The target is the ribosomal silencing factor RsfS from Spirochaetota.

Target sequence: MAEKKLTKIEKQEIIKDACELAKLLDSKKGIDLVLLDVEKLTPIADVFLIVSSESFTHSKALEDYSMNLLEEKGYKRMNKANIFPENPWILLDYGPIIIHIFMKEARDYYELHKLWYDAEKIEF

Starting minibinder sequence: MEVEQSKQEFAEQLGMGHLSDEELERFLQKLPDDVLAQQAVVFARAVVFPDGEEHPTSAVVVEHNEEGIVVRIYDEDGERIATLRLR

Here is the predicted structure of the unmutated complex.
């Protein structure tokens, strides 16, 4: 897959939207929120948002908040919504922004600190 | 025609190319079937539809057989579009 270089304005808008989402999910009690600039690590996205939840019900709520905000902003979900009732790792693929929602217990189990170690963190 | 991919190619597409073979194997062995199926959909987008075209998957099937774990991905028309072979 050929890497497409985003214009500075396009990337700034993507980061702005991701930061707004991160602030929303923080206000909804998302745990250990991290925004990562992954443009140099993977061709599939520009930003990963990583958040942990307290329960499967909380994970579903965070998923719903994310869908509502991003779709209102014009992003289109590229993967089907989660149909598994107890998914410890929900993924929302909105193209340039991918959201990873983990049950808090899964964070250590999957060793998240190693998965995208080299990504630059984005302050929000 | 379906795409066949290895665990290393899967890792590279998801930004995990820095993991050693042992680290990657350990990580993949921890994934429940439904988590693996969900990640495979993102992989299918990167490999099958590299131009970023919308191709909603209809189903993802995880099989445990003599080859190990095999994930098969199907489109809306029921055609198999990718196979991931995970040991």
């Amino acid at each position: 897959m050929a890497e497409k270089k985003l214009t500075k304005i396009e990337k700034q808008e993507i980061i702005k939207d991701a930061c707004e989402l991160a602030k929303l999910l923080d206000s909804k009690k998302g745990i250990d929120l991290v925004l990562l600039d992954v443009e140099k690590l993977t061709p599939i996205a520009d930003v990963f948002l990583i958040v942990s939840s307290e329960s499967f019900t909380h994970s579903k709520a965070l998923e719903d908040y994310s869908m509502n905000l991003l779709e209102e902003k014009g992003y289109k979900r590229m993967n089907k919504a989660n149909i598994f009732p107890e998914n410890p790792w929900i993924l929302l693929d909105y193209g340039p922004i991918i959201i990873h929602i983990f049950m808090k217990e899964a964070r250590d189990y999957y060793e998240l600190h190693k998965l995208w170690y080299d990504a630059e963190k984005i302050e929000f | 025609m379906e795409v066949e991919q290895s665990k290393q190619e899967f890792a590279e597409q998801l930004g995990m190319g820095h993991l050693s073979d042992e680290e990657l194997e350990r990580f993949l062995q921890k994934l429940p079937d439904d988590v693996l199926a969900q990640q495979a959909v993102v992989f299918a987008r990167a490999v099958v539809f590299p131009d970023g075209e919308e191709h909603p998957t209809s189903a993802v099937v995880v099989e445990h057989n003599e080859e190990g774990i095999v994930v098969r991905i199907y489109d809306e028309d029921g055609e198999r579009i990718a196979t991931l072979r995970l040991r």

All structures and outcomes here are computed predictions, not experimental measurements.

## Round 1

Would you say Leu19→Ala/Pro50→Ile/Pro56→Gly hurts or helps the binder's predicted binding? It hurts greatly, so the starting design remains the baseline. The variant cannot be placed reliably on the target. Of these binder loop residues, Leu19 only grazes target Lys114 and Leu115, and neither proline makes a consistent contact. Replacing rigid prolines may unsettle the binder's fold, but the contacts give no clear explanation.

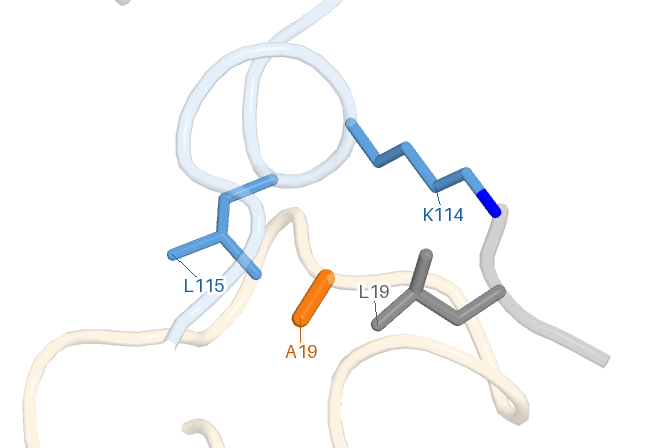
Leu19→Ala near target Lys114 and Leu115, overlaid on the baseline pose, with the old side chain gray, the new one orange and target residues blue. Here and below, any dashes link polar atoms that lie close in one sampled model; a bond that most other predictions lack is treated as absent in the text.

## Round 2

Is predicted binding gained or reduced with Glu54→Lys? Neither; it is about the same, and the baseline stays. The binder's loop glutamate only brushes target Lys76 and Arg77, and the lysine finds no lasting partner. Charge at this peripheral position seems to matter little.

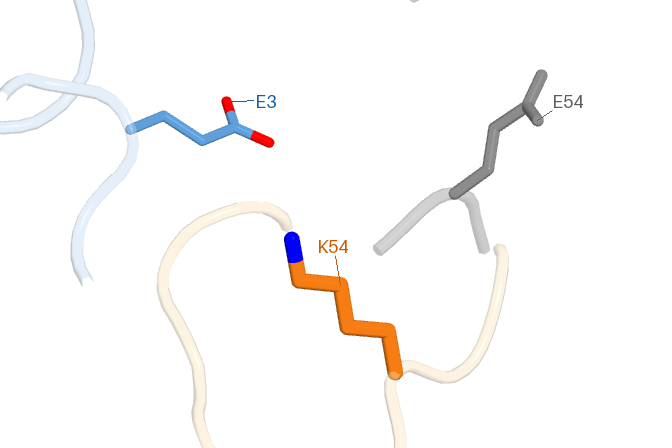
Glu54→Lys with target Glu3, the old binder overlaid on the new pose.

## Round 3

In the model, does Glu23→Asp/Pro50→Val tighten or loosen the complex? It loosens it sharply, and both mutations are dropped. No dependable binding arrangement emerges. Binder Glu23, in helix 2, lightly touches target Lys114, and aspartate keeps the charge with less reach. Both variants lacking binder Pro50 fare badly, which hints at a structural role, though neither isolates it.

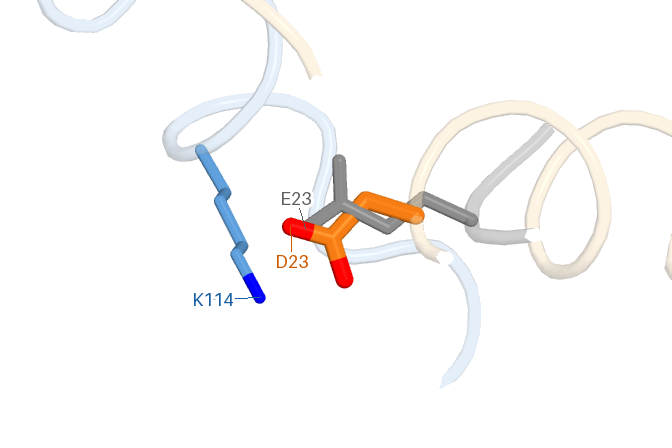
Glu23→Asp near target Lys114.

## Round 4

What verdict would you give Val35→Leu/Val42→Asn for predicted binding? Unfavourable; it goes down, and the baseline stands. The variant's placement is uncertain. Both valines lie in binder helix 3, with Val35 against target Pro88 and Trp89, and Val42 against target Leu91 and Asp93. Leucine may crowd the first site, or polar asparagine may suit the neighbouring leucine poorly at the second.

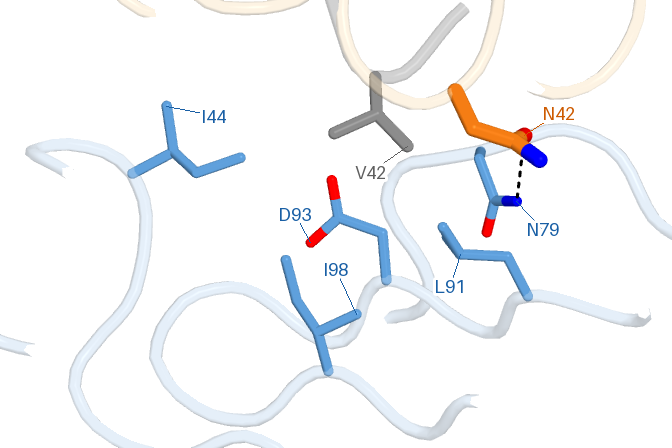
Val42→Asn among target Ile44, Asn79, Leu91, Asp93 and Ile98.

## Round 5

Does Lys30→Ala/Pro32→Gln improve predicted recognition of the target? No; recognition is essentially unaffected, and the pair is not kept. Lys30, in binder helix 2, hydrogen-bonds to the backbone of target Tyr109, packs against target Tyr109 and Tyr110, and forms a salt bridge with target Glu111. Alanine retains only the Tyr110 contact, which binder position 32, in the next loop, stops brushing.

The binder also shifts, bringing its Leu14 against target Ile44 and its Leu19 against target Leu115, and easing a like-charge encounter between its Arg26 and target Lys114. These changes may offset the losses.

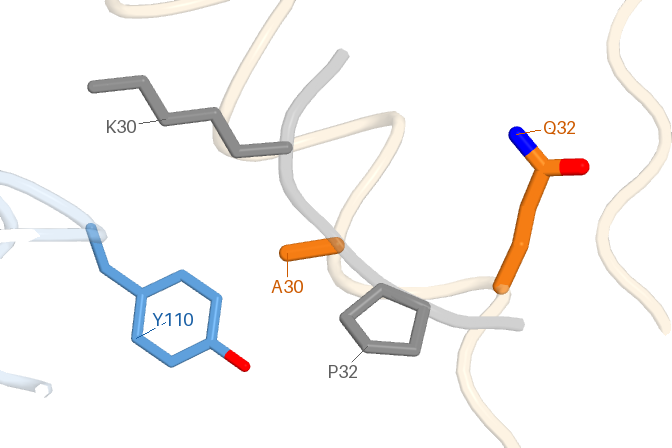
Lys30→Ala/Pro32→Gln near target Tyr110, the old binder overlaid on the new pose.

## Round 6

If Glu53→Gln were made, would predicted binding suffer? No, it would hold roughly steady, and the baseline is unchanged. Either side chain in this binder loop just skims target Met78, so the charge probably contributes little. Binder Arg26 no longer sits close to target Lys114, with no evident benefit.

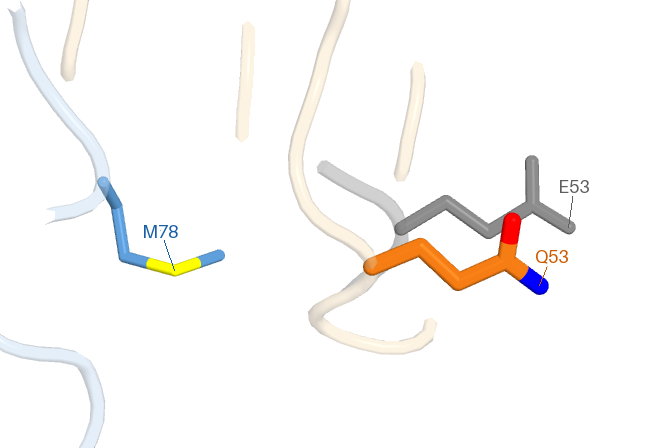
Glu53→Gln beside target Met78.

## Round 7

Does Gln39→Leu/Gly52→Ser hurt or help predicted binding? It helps greatly, and the pair enters the baseline. In binder helix 3, Gln39 lies against target Trp89 and Leu91, whereas leucine keeps only Trp89. Binder loop position 52 loses a faint contact with target Met78. Elsewhere, binder Leu14, Leu19 and Pro32 settle against target Ile44, Lys114 and Tyr110 respectively, while contacts with target Asn87 and Pro88 lapse. Leucine plausibly suits this hydrophobic patch better than an amide does, but neither mutation is tested alone.

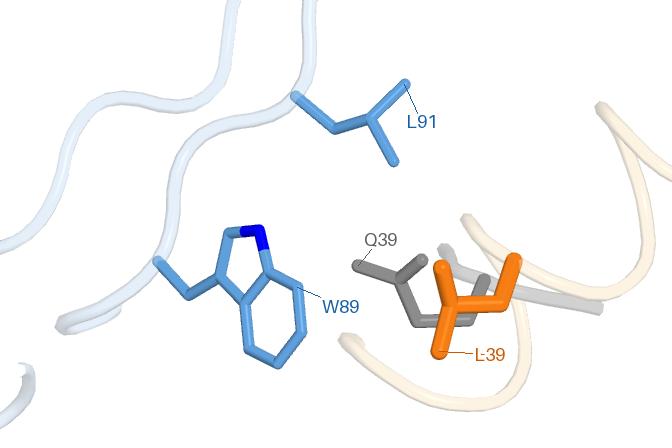
Gln39→Leu beside target Trp89 and Leu91.

## Round 8

With His18→Arg, is predicted binding gained or reduced? Gained, and arginine is carried forward. The binder's loop histidine hydrogen-bonds to the backbone of target Lys114 and rests against target Leu115, Trp116 and Tyr117. Arginine trades these for packing and a salt bridge with target Asp118, which its length and positive charge probably favor. Binder Leu19 also picks up target Leu115, while binder Leu39 loses target Trp89.

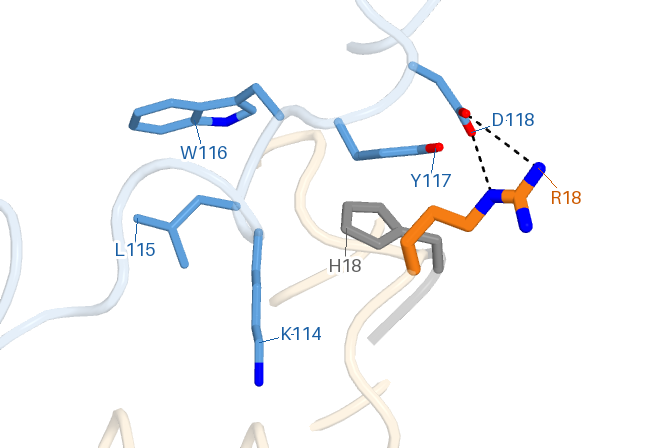
His18→Arg alongside target Lys114, Leu115, Trp116, Tyr117 and Asp118.

## Round 9

Does Leu14→Ala/Gly15→Asp tighten or loosen the modelled complex? It loosens it greatly, and the pair is discarded. The model finds no convincing placement. Leu14, in binder helix 1, packs against target Ile44 and hydrogen-bonds through its backbone to target Trp116. Binder Gly15, in the adjoining loop, skims target Leu41, Thr42, Leu115 and Trp116. Alanine removes hydrophobic bulk and aspartate adds a charged group where space looks scarce, so either could be responsible.

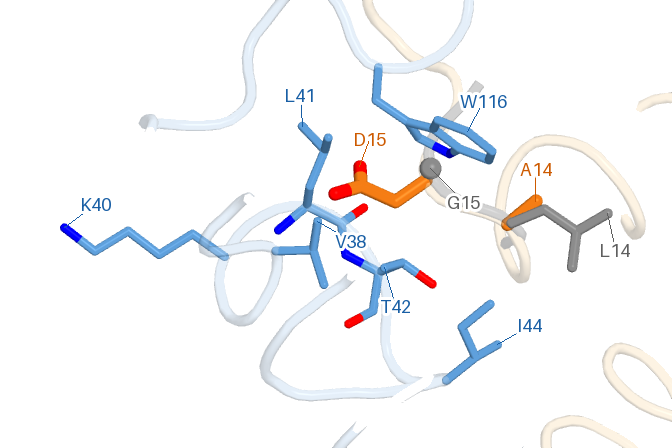
Leu14→Ala/Gly15→Asp overlaid on the baseline pose, near target Leu41, Thr42, Ile44 and Trp116.

## Round 10

What is your verdict on Glu12→Leu/Gly15→Asp/Glu23→Lys? Strongly unfavourable; predicted binding falls, and the baseline holds. No trustworthy complex forms in the model. Glu12, in binder helix 1, only grazes target Leu41. Binder Glu23 now has a salt bridge with target Lys114, which a lysine would be expected to repel. Aspartate also fills the close-set glycine position again, so charge reversal and crowding are both suspects.

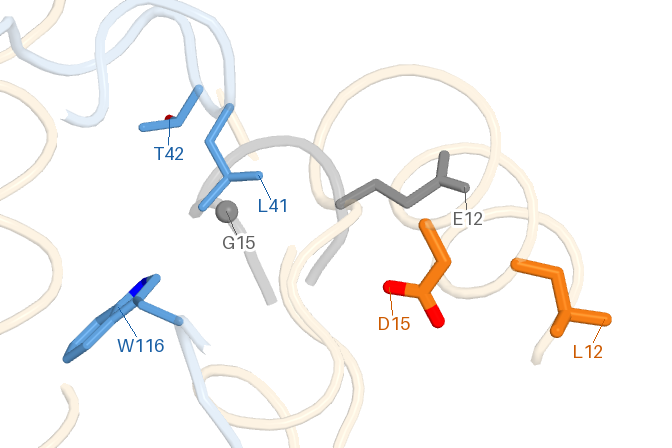
Gly15→Asp/Glu12→Leu overlaid on the baseline pose, near target Leu41, Thr42 and Trp116.

## Round 11

Does Asp34→Val confer better predicted recognition? Yes, recognition improves, and valine joins the baseline. In binder helix 3, aspartate lies against target Phe84, while valine contacts both Phe84 and target Asn87. A nonpolar group is probably a better neighbour for the aromatic ring than a carboxylate. Binder Val35 regains target Pro88 and binder Gln38 recovers its hydrogen bond to Asn87, though binder Phe27 loses target Tyr110.

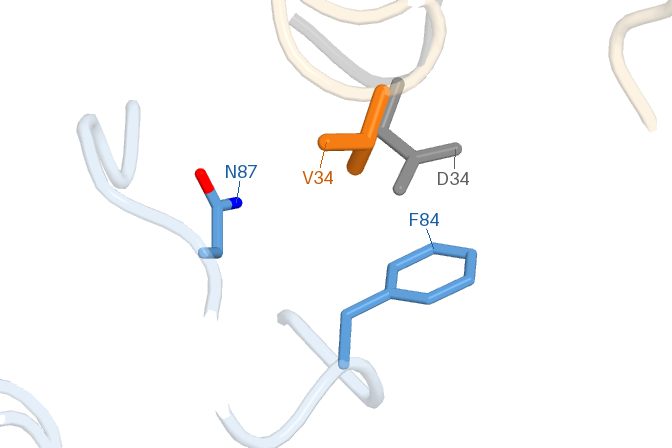
Asp34→Val beside target Phe84 and Asn87.

## Round 12

Would predicted binding suffer with Gln13→Asn/Val42→Ile/His55→Gln? No, it would improve, and all three enter the baseline. Binder Ile42 keeps valine's contacts with target Ile44, Leu91 and Asp93, and its extra carbon appears to extend it to target Ile98. Asn13, in binder helix 1, preserves a backbone hydrogen bond to target Thr42, and binder loop residue Gln55 newly brushes target Met78.

Binder Leu39 also gains target Leu91, and binder Thr57 forms a backbone-to-backbone hydrogen bond with target Lys80. Fuller hydrophobic packing is a plausible cause, but the credit cannot be divided.

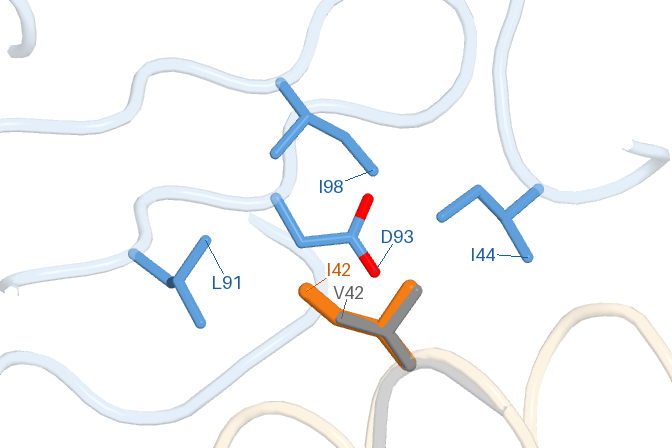
Val42→Ile among target Ile44, Leu91, Asp93 and Ile98.

## Round 13

Would you expect Leu14→Glu/Lys30→Ala/Val35→Ala to hurt or help? It hurts predicted binding badly, and none is kept. The variant has no reliable position on the target. Glutamate puts a charge where binder Leu14 meets target Ile44, and alanine shrinks the side chain that binder Val35 presents to target Pro88 and Trp89. Lys30→Ala is tolerated in round 5, on an earlier baseline, so the other two are likelier causes.

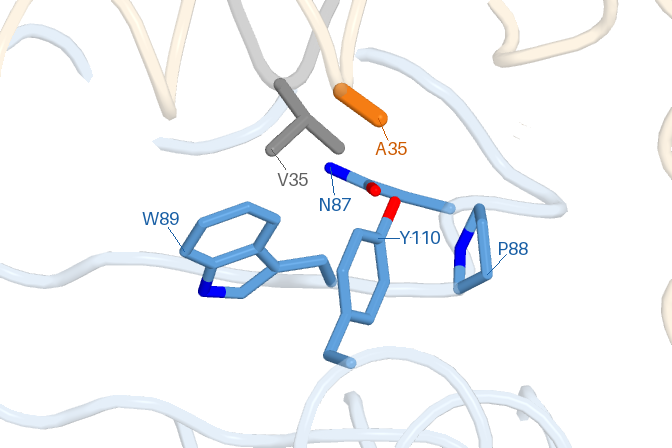
Val35→Ala near target Asn87, Pro88, Trp89 and Tyr110.

## Round 14

Is predicted binding gained or reduced by Asn13→Glu/Met16→Phe/Val47→Ile? Greatly reduced, so the baseline stays. Binder Glu13 keeps the backbone bond to target Thr42, and binder Phe16 contacts target Leu115 and Trp116 from its loop just as methionine does. Ile47, in binder helix 3, even makes firmer contact with target Pro43. However, binder Lys30 loses its salt bridge, Thr57 its backbone bond and Arg45 its packing against target Asp93. Added bulk may disturb the fit, but the local contacts do not explain so large a drop.

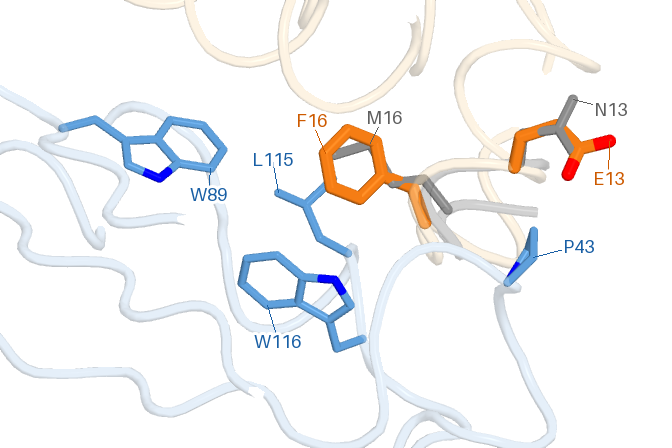
Met16→Phe/Asn13→Glu near target Pro43, Trp89, Leu115 and Trp116.

## Round 15

In the model, does Arg45→Gln tighten or loosen the complex? It loosens it, and arginine is retained. From binder helix 3, Arg45 hydrogen-bonds to the backbone of target Ile44, packs against target Met78 and Asp93, and forms a salt bridge with Asp93. Glutamine keeps only Met78, and binder Thr57 loses its bond to target Lys80. The site appears to need arginine's reach and charge.

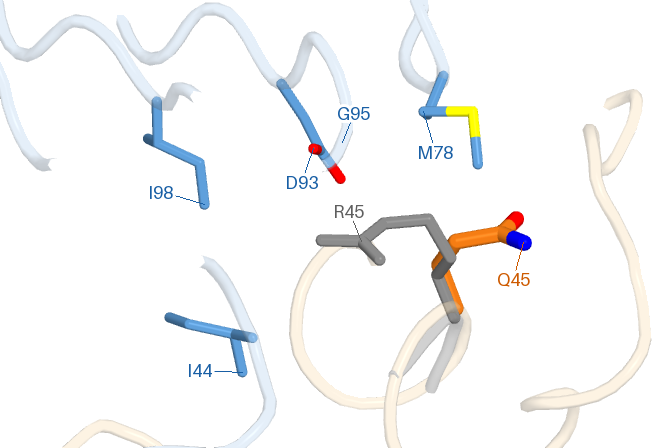
Arg45→Gln near target Ile44, Met78, Asp93 and Ile98.

## Round 16

How would you judge Leu14→Asp/Lys30→Ile/Pro32→Ile for predicted binding? Very unfavourable; binding goes down, and the set is dropped. The model cannot settle on a complex. Isoleucine cannot pair with target Glu111 as binder Lys30 does, and binder Pro32 now rests against target Pro88 and Tyr110. Yet both positions tolerate other replacements in round 5. Suspicion falls more on aspartate beside hydrophobic target Ile44, since every variant lacking binder Leu14 fares badly, albeit always with other mutations.

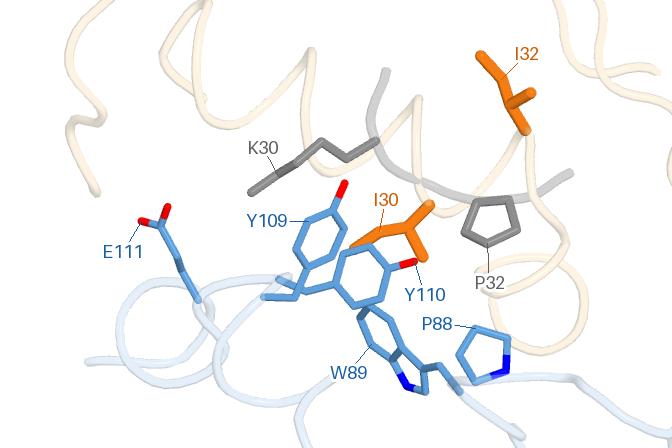
Lys30→Ile/Pro32→Ile overlaid on the baseline pose, near target Pro88, Trp89, Tyr109, Tyr110 and Glu111.

## Round 17

Does Asn13→Tyr/Val34→Ser/Ser58→Gln improve predicted recognition? No, recognition worsens greatly, and the baseline stands. Binder Tyr13 keeps the backbone bond to target Thr42 and adds packing against target Pro43. Position 58, in a binder strand, only grazes target Lys80 either way. Binder Ser34 keeps target Phe84 but loses target Asn87, and the hydrogen bonds from binder Gln38 to Asn87 and binder Thr57 to Lys80 disappear. A polar residue at 34 may undo the gain of round 11, though it is not isolated here.

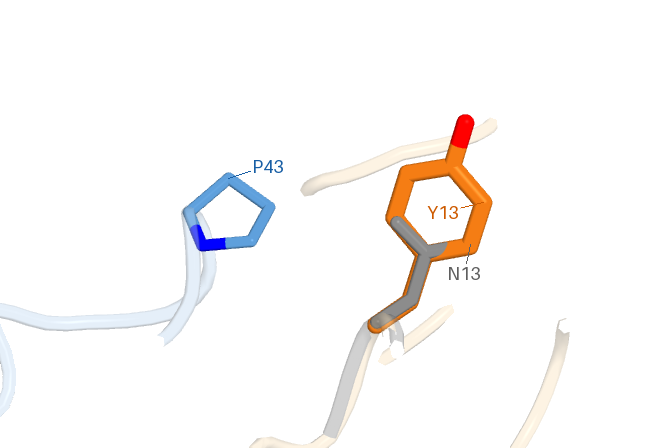
Asn13→Tyr beside target Pro43.

## Round 18

If Glu12→Leu were made, would predicted binding suffer? No, it would stay about level, and the mutation is not adopted. Leucine, like the binder's glutamate, hardly reaches target Leu41, so its hydrophobicity seems to go unused. This points to Gly15→Asp or Glu23→Lys as the likelier trouble in round 10.

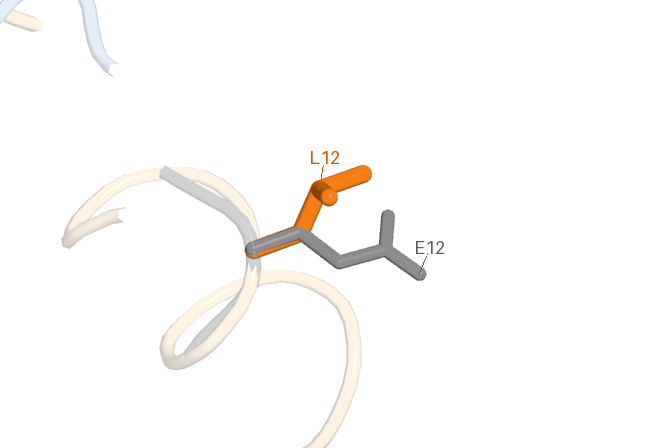
Glu12→Leu, with no target residue close enough to be drawn.

## Round 19

Does Phe27→Arg hurt or help predicted binding? It hurts greatly, and phenylalanine stays. In binder helix 2, the ring packs against target Trp89 and Leu115. Arginine gives up both for a salt bridge with target Glu111 and a hydrogen bond to its backbone. Binder Gly17 gains a backbone bond to Leu115, but binder Arg18 and Glu23 lose their salt bridges, and binder Pro32 loses target Pro88. The new polar contacts apparently cannot replace the aromatic packing.

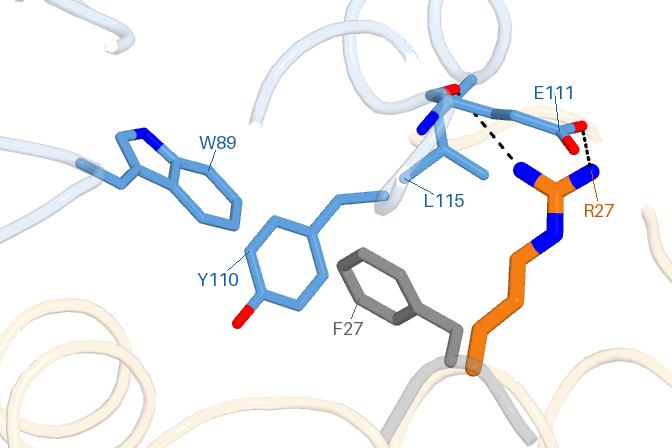
Phe27→Arg among target Trp89, Tyr110, Glu111 and Leu115.

## What the predictions favor

The best design is the baseline from round 12, carrying Gln13→Asn/His18→Arg/Asp34→Val/Gln39→Leu/Val42→Ile/Gly52→Ser/His55→Gln. It is predicted to bind far better than the starting design, and its interface is modelled with confidence.

Final sequence: MEVEQSKQEFAENLGMGRLSDEELERFLQKLPDVVLAQLAVIFARAVVFPDSEEQPTSAVVVEHNEEGIVVRIYDEDGERIATLRLR

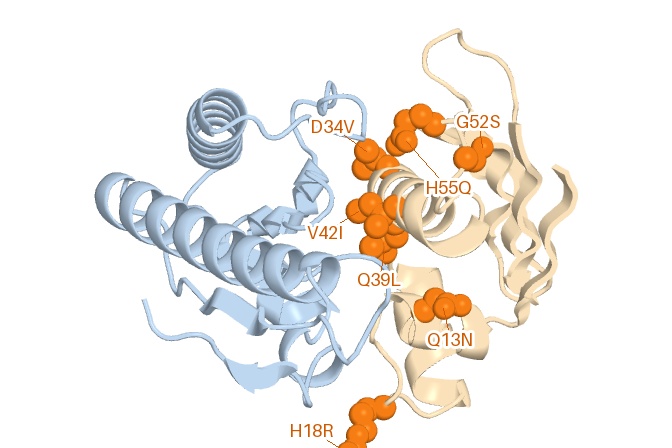
The whole final complex, with the target pale blue, the binder pale orange and side chains that differ from the start as orange spheres.

The predictions favor a hydrophobic center. Single mutations support an aromatic ring at binder position 27, against target Trp89 and Leu115, and a small nonpolar side chain at 34, against target Phe84. Combined mutations suggest, less firmly, keeping binder Leu14 on target Ile44, binder Val35 on target Pro88 and Trp89, and binder Leu39 and Ile42 around target Leu91, with Ile42 reaching target Ile98.

Around that center, they favor long, positive side chains facing the target's aspartates: binder Arg18 for Asp118 and binder Arg45 for Asp93. Binder Glu23 complements target Lys114, while the salt bridge from binder Lys30 to target Glu111 seems more dispensable. Binder Gln38 and the backbones of binder residues 13, 14 and 57 add hydrogen bonds.

The predictions argue against putting charge into the hydrophobic contacts, even to gain a salt bridge, and against neutralizing binder Arg45. Replacing binder Gly15 or Pro50 also looks risky, though neither is tested alone. The mutations tried at peripheral binder positions 12, 53 and 54 offer little.